# Shaping an antibody interface against a BrnT toxin

We start with an antibody Fv seated against a BrnT family toxin from Cyanophyceae.

Target: MTIFMQFREFDWDQSKRYSNIEKHRIDFAAVPPIFDGHCLIREDNRQDYQEIRMCLLGQLNGIICYVVYTIRGETCRLISARRANERERRKYQESIPQDGDC

Starting design: VH: EVQLVQSGAEVKKPGESLKISCKGSGYTFTSYRLGWVRQMPGKGLEWMGDIAPKNSRTTYSEKFKVQVTISADKSISTAYLQWSSLKASDTAMYYCARRIGDDESWSLFALEYWGQGTLVTVSS VL: DIVMTQTPLSLSVTPGQPASISCRSSQSLLKFNAFDSLHWYLQKPGQSPQLLIYKASNRASGVPDRFSGSGSGTDFTLKISRVEAEDVGVYYCSQYSNFRYTFGQGTKVEIK

Predicted complex (target, then binder):
Amino acid sequence: MTIFMQFREFDWDQSKRYSNIEKHRIDFAAVPPIFDGHCLIREDNRQDYQEIRMCLLGQLNGIICYVVYTIRGETCRLISARRANERERRKYQESIPQDGDC
Amino acid sequence: EVQLVQSGAEVKKPGESLKISCKGSGYTFTSYRLGWVRQMPGKGLEWMGDIAPKNSRTTYSEKFKVQVTISADKSISTAYLQWSSLKASDTAMYYCARRIGDDESWSLFALEYWGQGTLVTVSS
Amino acid sequence: DIVMTQTPLSLSVTPGQPASISCRSSQSLLKFNAFDSLHWYLQKPGQSPQLLIYKASNRASGVPDRFSGSGSGTDFTLKISRVEAEDVGVYYCSQYSNFRYTFGQGTKVEIK
């Protein structure tokens, strides 16, 4: 089994990084490993964004997090990251494969 | 029961315009993207694009984005595929298709529901 | 665009025997999604496509357990453990990344 990095680079707006730390206590610099594990992904359809935005549920240091990002070539641009709420955590846990499933 | 019912077969000449339809029923139409897939005679499937009916946001395959327009009228639960000027090479079967998941679903992008197809024949 | 390449393009199978269809992507599907958004469809003669497998290995509702999907990243396989007459048709793999789908060329399966 080979585990591949999904993106070669990550970037973000530094102003957004600092506001995300204040609001959510998550530093974008610590988020990239979330992409190496089990994730759920959907489109972010809340607003008409100039770029396509994605929402992700994944696990970061044992904590289920909700991440919004966009893709620019091979770079992942982080837009926001927060802990998942109870409904989102339930969805994430339901998505984990069990023994003998196919 | 989820159903996608498409408009009937069309016989057209090159240069004519055409708008075909796909009516969704048995589900909340505005909650699911609805896509179009082309199949040329004897050939495979090609995804053309889709639309989110709630806000009319579209995504197109690069091959088709200047060739067709995808639209929807959510008041009658109907999506459309249209050409301003048909070519003989547009002769094909056209399917509409809907994903498993809605706009709140995670990672469910497979196309589970398909219309019956609309055969478009363009000949001089 | 991510290109999906199927092999073989045509397969003739004795009833009751296994069949295997390969699908290869031009880039790892994990590069754009943290999971394999890889799907398999069957188009029986004269019918619309029908979903068989989603997310590489999950059977769609009503699909017999003789169908199974496997693989990850770039290499995926659909297996039919015992081919039946009703399994005749063209099989397509498909991927979804960044709001876009692409399909493989199709594999025609026939009974000999």

Every structure here, and every verdict on binding, is computed rather than measured. Numbering runs sequentially along each chain, with antibody residues marked VH or VL.

CDR-H3 lies along a target strand. VH Trp106 covers a largely hydrophobic patch, VH Ser107 and Glu104 hydrogen-bond to the strand, and VH Arg99 pairs with target Glu43. CDR-L3 also meets Glu43, while CDR-L1 reaches target Cys39, Ile41 and Glu74. We build each mutant on the best design so far, the baseline, and compare the two.

## VH and VL context: the VL K31Y swap

VL Lys31, in CDR-L1, rests against target Glu74 and forms a salt bridge with it. Our calculations indicate that tyrosine is roughly neutral toward complex formation, so the baseline stays. The pose shifts, and the tyrosine only grazes target Met5. VL Ala34 leaves target Cys39, VL Phe32 settles on Cys39 and Ile41, and VH Arg33 pairs with target Glu43. Gains and losses may cancel.

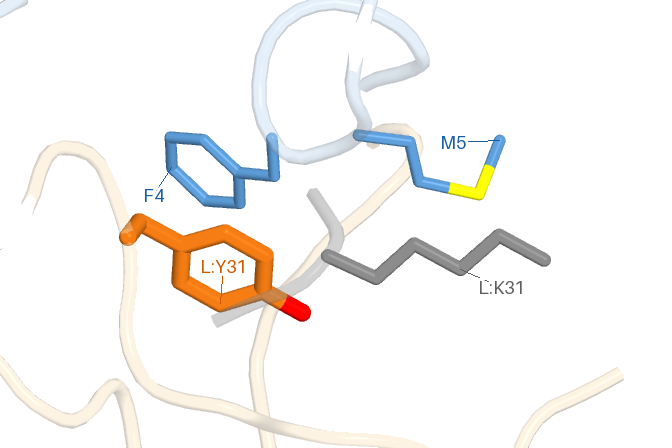
VL K31Y, with the old binder laid onto the new pose, shows the old side chain in gray, the new in orange, and target Phe4 and Met5 in blue. These views use one predicted model apiece and draw its polar contacts as dashes; the text goes by what most predictions agree on, which may be fewer bonds.

## VH R99L

Now we put leucine in place of VH Arg99, the CDR-H3 partner of target Glu43. Predicted binding deteriorates. The mutant cannot be placed reliably, but leucine has no charge to offer a carboxylate, so losing the salt bridge is the likely cost.

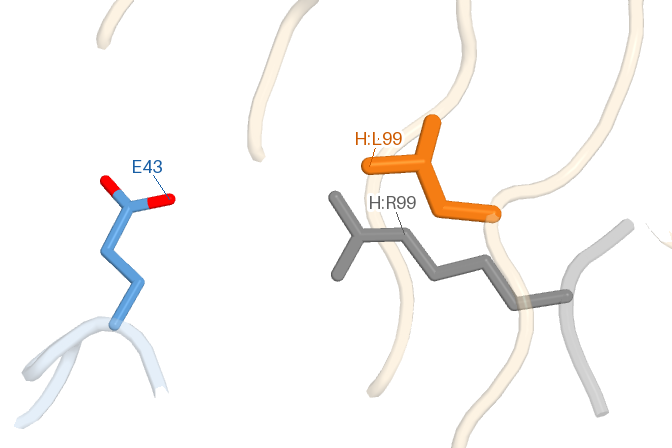
VH R99L is shown with target Glu43.

## VH F109L

VH Phe109, also in CDR-H3, only brushes target Ile41, Arg42 and Glu43. With leucine, modelled binding is much lower, and no dependable pose emerges. Such light contacts don't explain so large a loss; perhaps the ring supports the loop's shape.

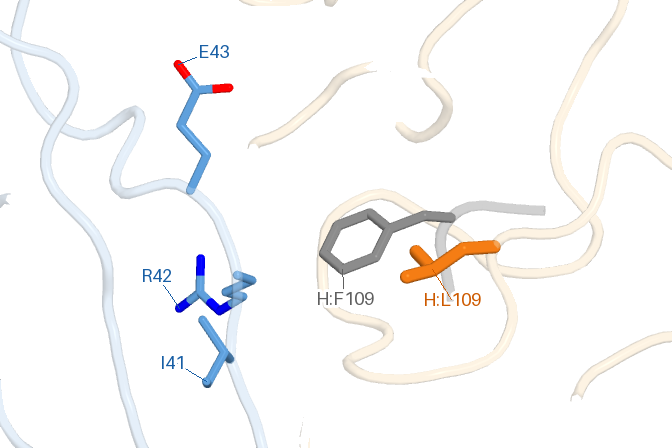
VH F109L appears beside target Ile41, Arg42 and Glu43.

## VH S107G

VH Ser107 hydrogen-bonds to the backbone of target Ile41 through both its own backbone and its hydroxyl. Our calculations indicate that glycine disfavors complex formation. The resulting geometry is uncertain. Glycine removes the hydroxyl and adds flexibility, either of which could loosen the pairing with the strand.

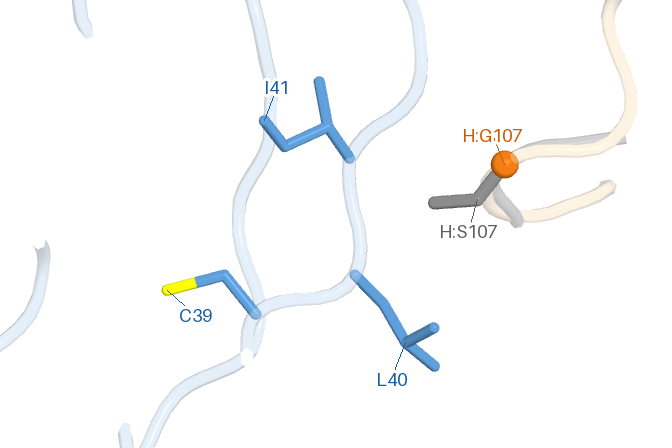
VH S107G is drawn with target Cys39, Leu40 and Ile41.

## VH F109Q

We return to VH Phe109, at the fringe of target residues 41 to 43, with polar glutamine. Binding is expected to deteriorate sharply. We have no trustworthy pose to inspect, but since leucine also fares poorly, the ring's size or shape may matter beyond its hydrophobicity.

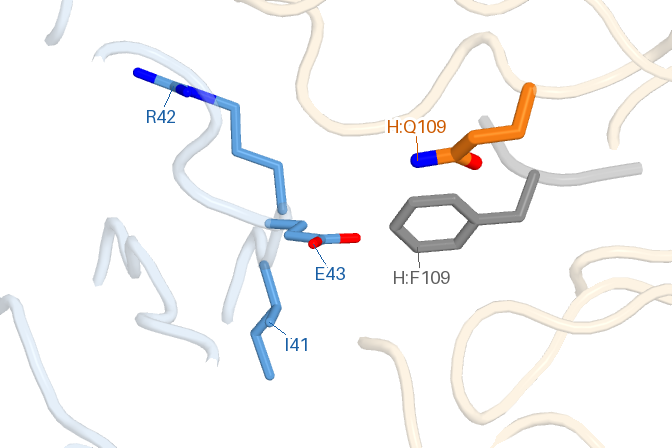
Target Ile41, Arg42 and Glu43 accompany VH F109Q.

## VH S105P

VH Ser105, in CDR-H3, makes only glancing contact with target Arg42. For proline, computed binding is much lower, and the placement is unresolved. Proline restricts the backbone and removes its amide hydrogen, which could distort the loop right beside VH Trp106.

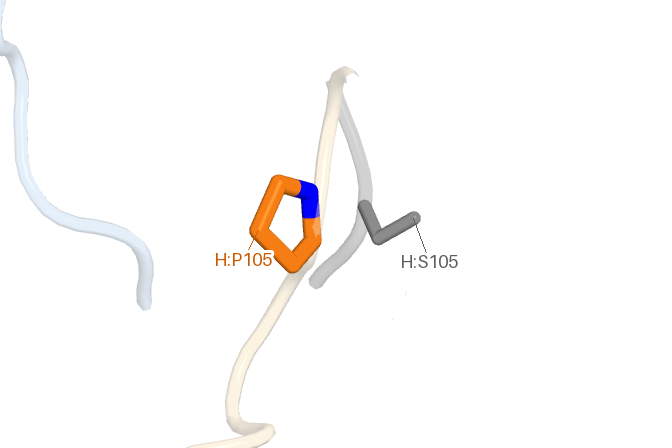
VH S105P is shown with no target residue near enough to draw.

## VH S105R

The same serine, skimming target Arg42, now becomes arginine. Our calculations indicate that this disfavors complex formation, and they settle on no clear pose. Bulk or repulsion from Arg42 might contribute. Together, the two swaps suggest that this position suits a small residue that leaves the backbone free.

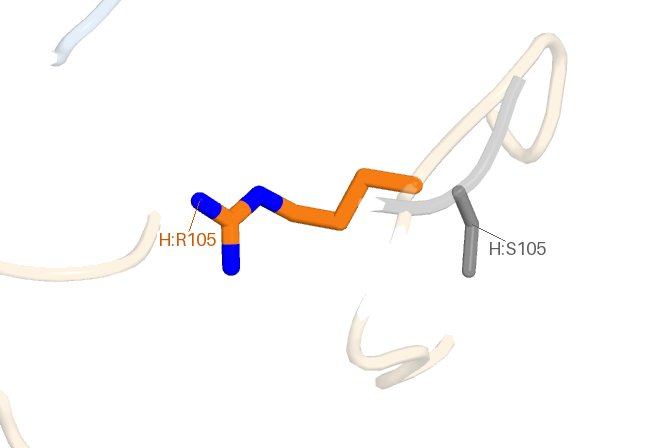
VH S105R appears without target residues, none being within drawing range.

## VH W106M

VH Trp106 lies against target Leu40, Ile41, Arg42, Cys55, Leu56, Leu57 and Tyr66. For the methionine mutant, predicted binding deteriorates greatly. Its contacts cannot be assigned with confidence, but a thin, flexible side chain probably cannot cover the surface that a broad indole does.

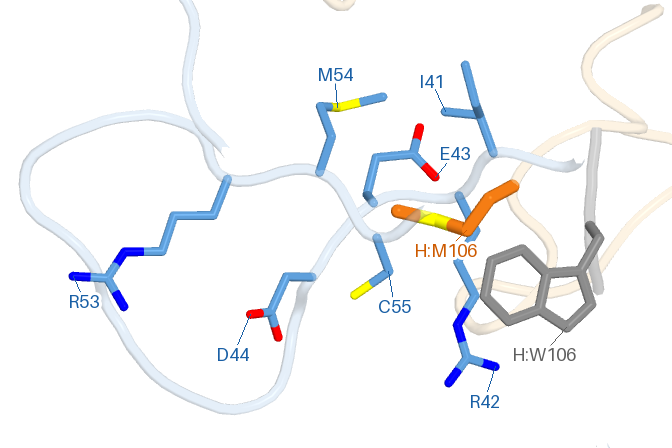
VH W106M is laid onto the earlier design's pose, near target Ile41, Arg42, Met54 and Cys55.

## VL N33H

Over in CDR-L1, VL Asn33 lightly touches target Gln6 and Ile41. For histidine, modelled binding is lower, with no reliable arrangement of the complex. The sparse contacts leave this result unexplained.

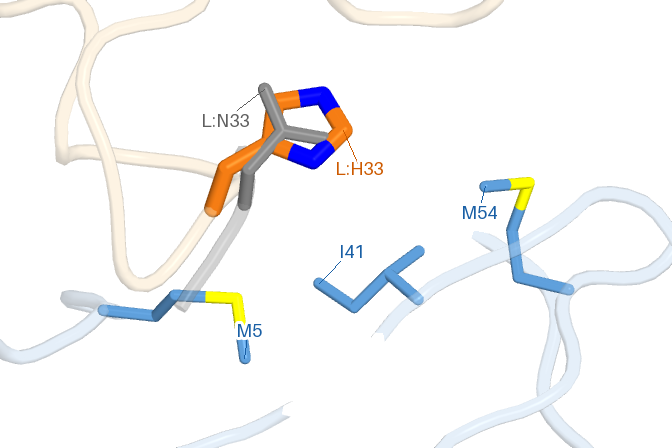
VL N33H is shown with target Met5, Ile41 and Met54.

## VH F109R

Arginine at VH 109 puts a positive charge where phenylalanine skirts target Ile41, Arg42 and Glu43. Our calculations indicate that it strongly disfavors complex formation, leaving the pose in doubt. Aliphatic, polar and charged replacements all fare badly, consistent with a structural role for the aromatic ring.

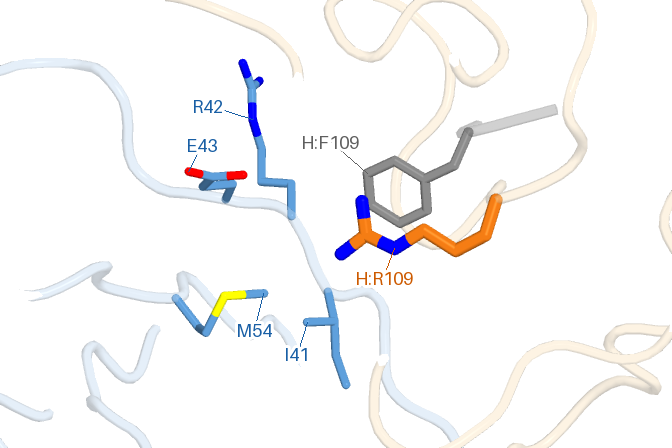
VH F109R is drawn with target Ile41, Arg42, Glu43 and Met54.

## VL A34T

VL Ala34, in CDR-L1, rests on target Cys39. For the threonine mutant, predicted binding improves, and this becomes our baseline. Threonine hydrogen-bonds to the backbone of target Gly37 and Cys39 and leans on His38. Its hydroxyl plausibly satisfies exposed backbone groups in this loop.

Elsewhere, VH Arg33 gains a salt bridge to target Glu43, VH Asn55 bonds to the backbone of target Asn45, and VL Phe32 meets target Phe35.

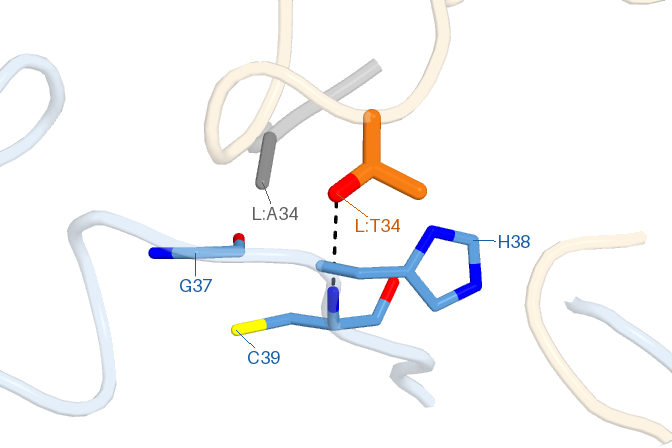
VL A34T is shown with target Gly37, His38 and Cys39, the old binder laid onto the new pose.

## VL K31I

In this baseline, VL Lys31 only grazes target Gln6. For isoleucine, computed binding is higher, and we carry the swap forward. Isoleucine packs against target Phe4, VL Phe32 reaches target Phe7, and VH Asn55 meets target Asp48. The VH Arg33 salt bridge and VH Asn55 hydrogen bond just gained are lost.

A compact hydrophobic group seems to suit Phe4. Tyrosine made little difference earlier, but it is shaped differently and replaced a lysine that still had a salt bridge.

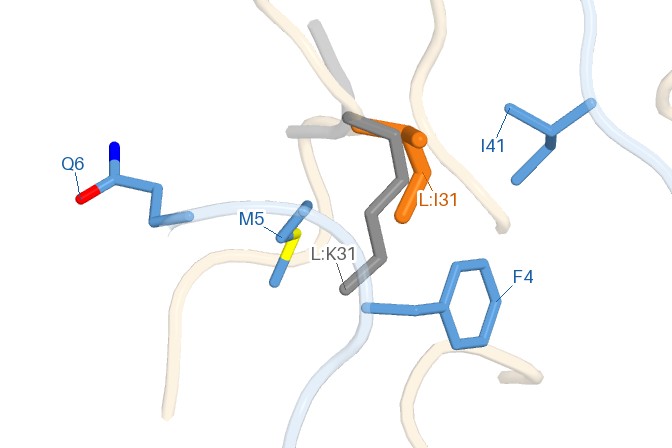
VL K31I appears with target Phe4, Met5, Gln6 and Ile41.

## VL F32V

Next door, VL Phe32 now nestles among target Phe4, Met5, Phe7, Phe35, Cys39, Ile41 and Leu56. Our calculations indicate that valine strongly disfavors complex formation. It keeps only Cys39 and Ile41, probably being too short to fill the site. VH Arg33 and Asn55 gain hydrogen bonds to target Asn45 as Asn55 leaves Asp48, and VL Ile31 reaches target Ile41, apparently without compensating.

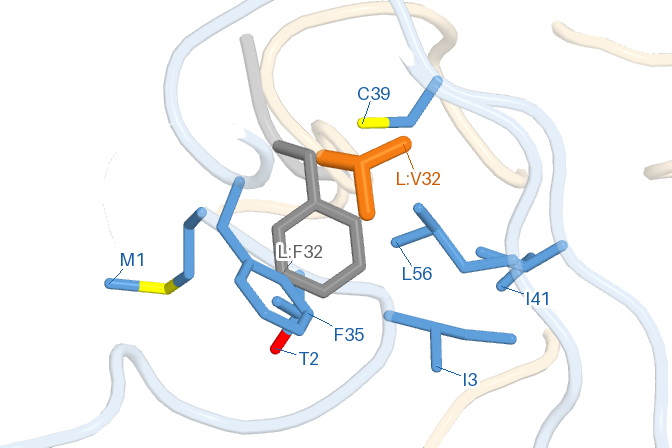
VL F32V is shown with target residues including Phe35, Cys39, Ile41 and Leu56.

## VL F32I

Isoleucine, one carbon larger than valine, replaces the same ring in that hydrophobic cluster. Binding is predicted to deteriorate steeply. Isoleucine holds target Phe35, Cys39 and Ile41 but misses the rest. VL Phe99 picks up target Ile3, and VH Asn55 trades target Asp48 for the Asn45 backbone. Both branched side chains seem to lack the ring's reach.

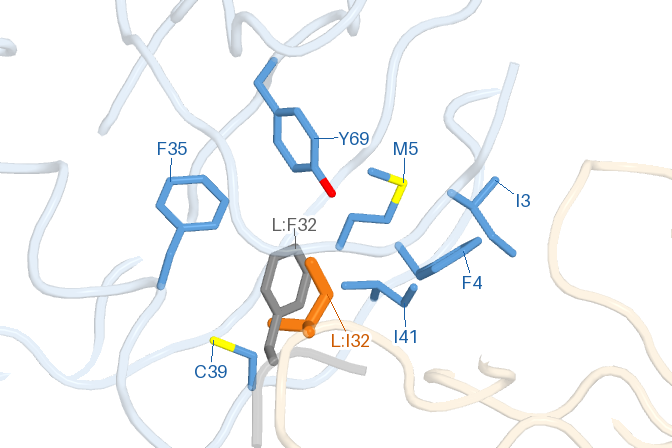
VL F32I appears with target residues including Phe4, Met5, Phe35, Cys39 and Ile41.

## VH W106P

VH Trp106 still covers the patch around target Leu40 and Leu57, and now touches Lys91 as well. For proline, modelled binding is much lower, and we get no convincing pose. As with methionine, losing the indole is the likely cause, and proline may also bend the loop.

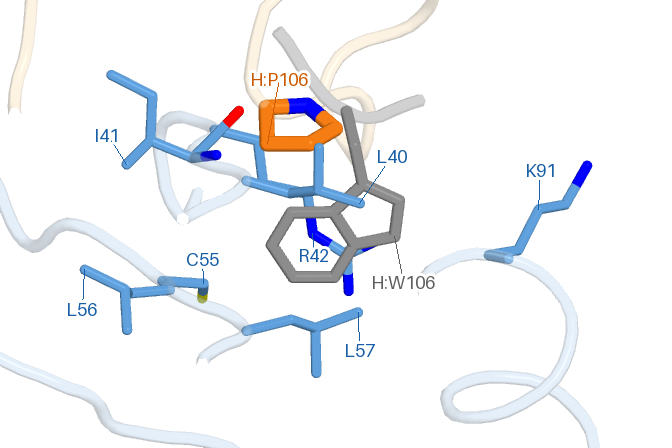
VH W106P is laid onto the earlier design's pose, near target Leu40, Arg42, Leu57 and Lys91.

## VL T34V

VL Thr34 bonds to the backbone of target Gly37 and Cys39 and touches His38. Valine has nearly the same shape, with a methyl in place of the hydroxyl. Our calculations indicate that it disfavors complex formation. Valine makes no lasting target contact, while VH Arg33 regains target Glu43 and VH Asn55 leaves target Asp48. With threonine preferred over both alanine and valine, the hydroxyl looks like the useful part.

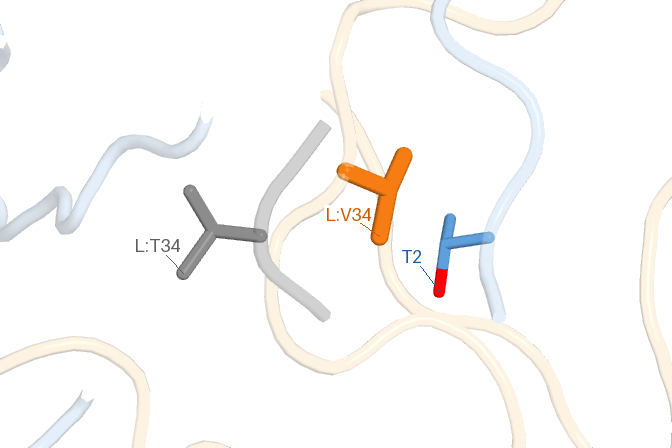
VL T34V is shown with target Thr2, the old binder laid onto the new pose.

## VH S107N

Asparagine now replaces VH Ser107, which hydrogen-bonds to the backbone of target Ile41. Predicted binding improves greatly, and we keep the swap. Asparagine preserves the bonds to Ile41, adds one to the backbone of target Cys39 and packs against Leu40. Its longer amide probably engages more of the strand edge than serine can, whereas glycine offers no side chain at all. Elsewhere, VH Ala52 meets target Asn45, VH Asn55 meets target Gln47, and VL Phe32 releases target Leu56.

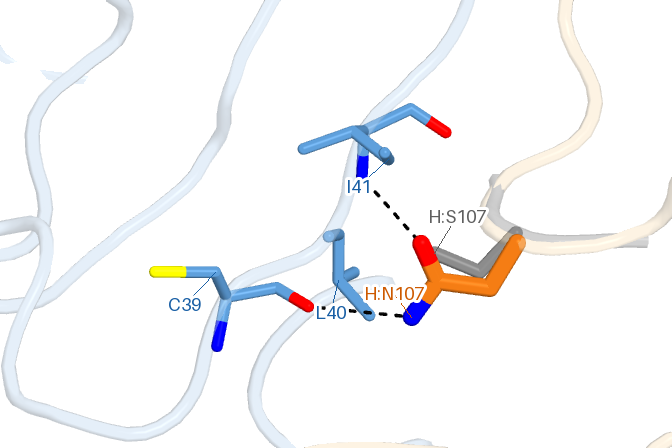
VH S107N is drawn with target Cys39, Leu40 and Ile41.

## VL A34T, VL K31I and VH S107N together

The best design of the series carries these three swaps. It has a confidently modelled interface and is predicted to bind far better than the start.

Final design: VH: EVQLVQSGAEVKKPGESLKISCKGSGYTFTSYRLGWVRQMPGKGLEWMGDIAPKNSRTTYSEKFKVQVTISADKSISTAYLQWSSLKASDTAMYYCARRIGDDESWNLFALEYWGQGTLVTVSS VL: DIVMTQTPLSLSVTPGQPASISCRSSQSLLIFNTFDSLHWYLQKPGQSPQLLIYKASNRASGVPDRFSGSGSGTDFTLKISRVEAEDVGVYYCSQYSNFRYTFGQGTKVEIK

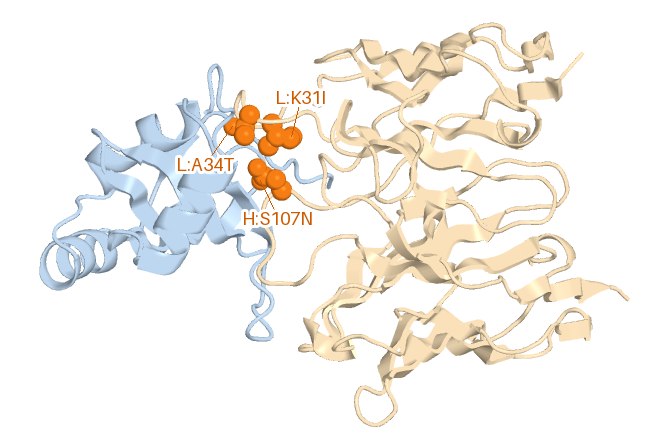
The whole complex shows the target in pale blue and the binder in pale orange, with side chains that differ from the start as orange spheres.

So what does this target want? Along its backbone from Gly37 to Ile41, the predictions favor compact hydrogen-bonding side chains: threonine at VL 34 and asparagine at VH 107. On its hydrophobic patches they favor broad aromatics, VH Trp106 and VL Phe32. They also favor keeping VH Phe109, which ends up against target Met5 and Ile41, and the positive charge of VH Arg99 opposite target Glu43. Isoleucine is preferred to lysine at VL 31, although it is not among the main contacts in the final model.

The predictions argue against trading those aromatic rings for nonaromatic side chains, stripping the polar groups from VL 34, VH 99 or VH 107, and putting proline at VH 105 or 106. Even lightly touching residues such as VH Ser105 and VL Asn33 deserve caution, since sparse contact does not mean a position is free to change.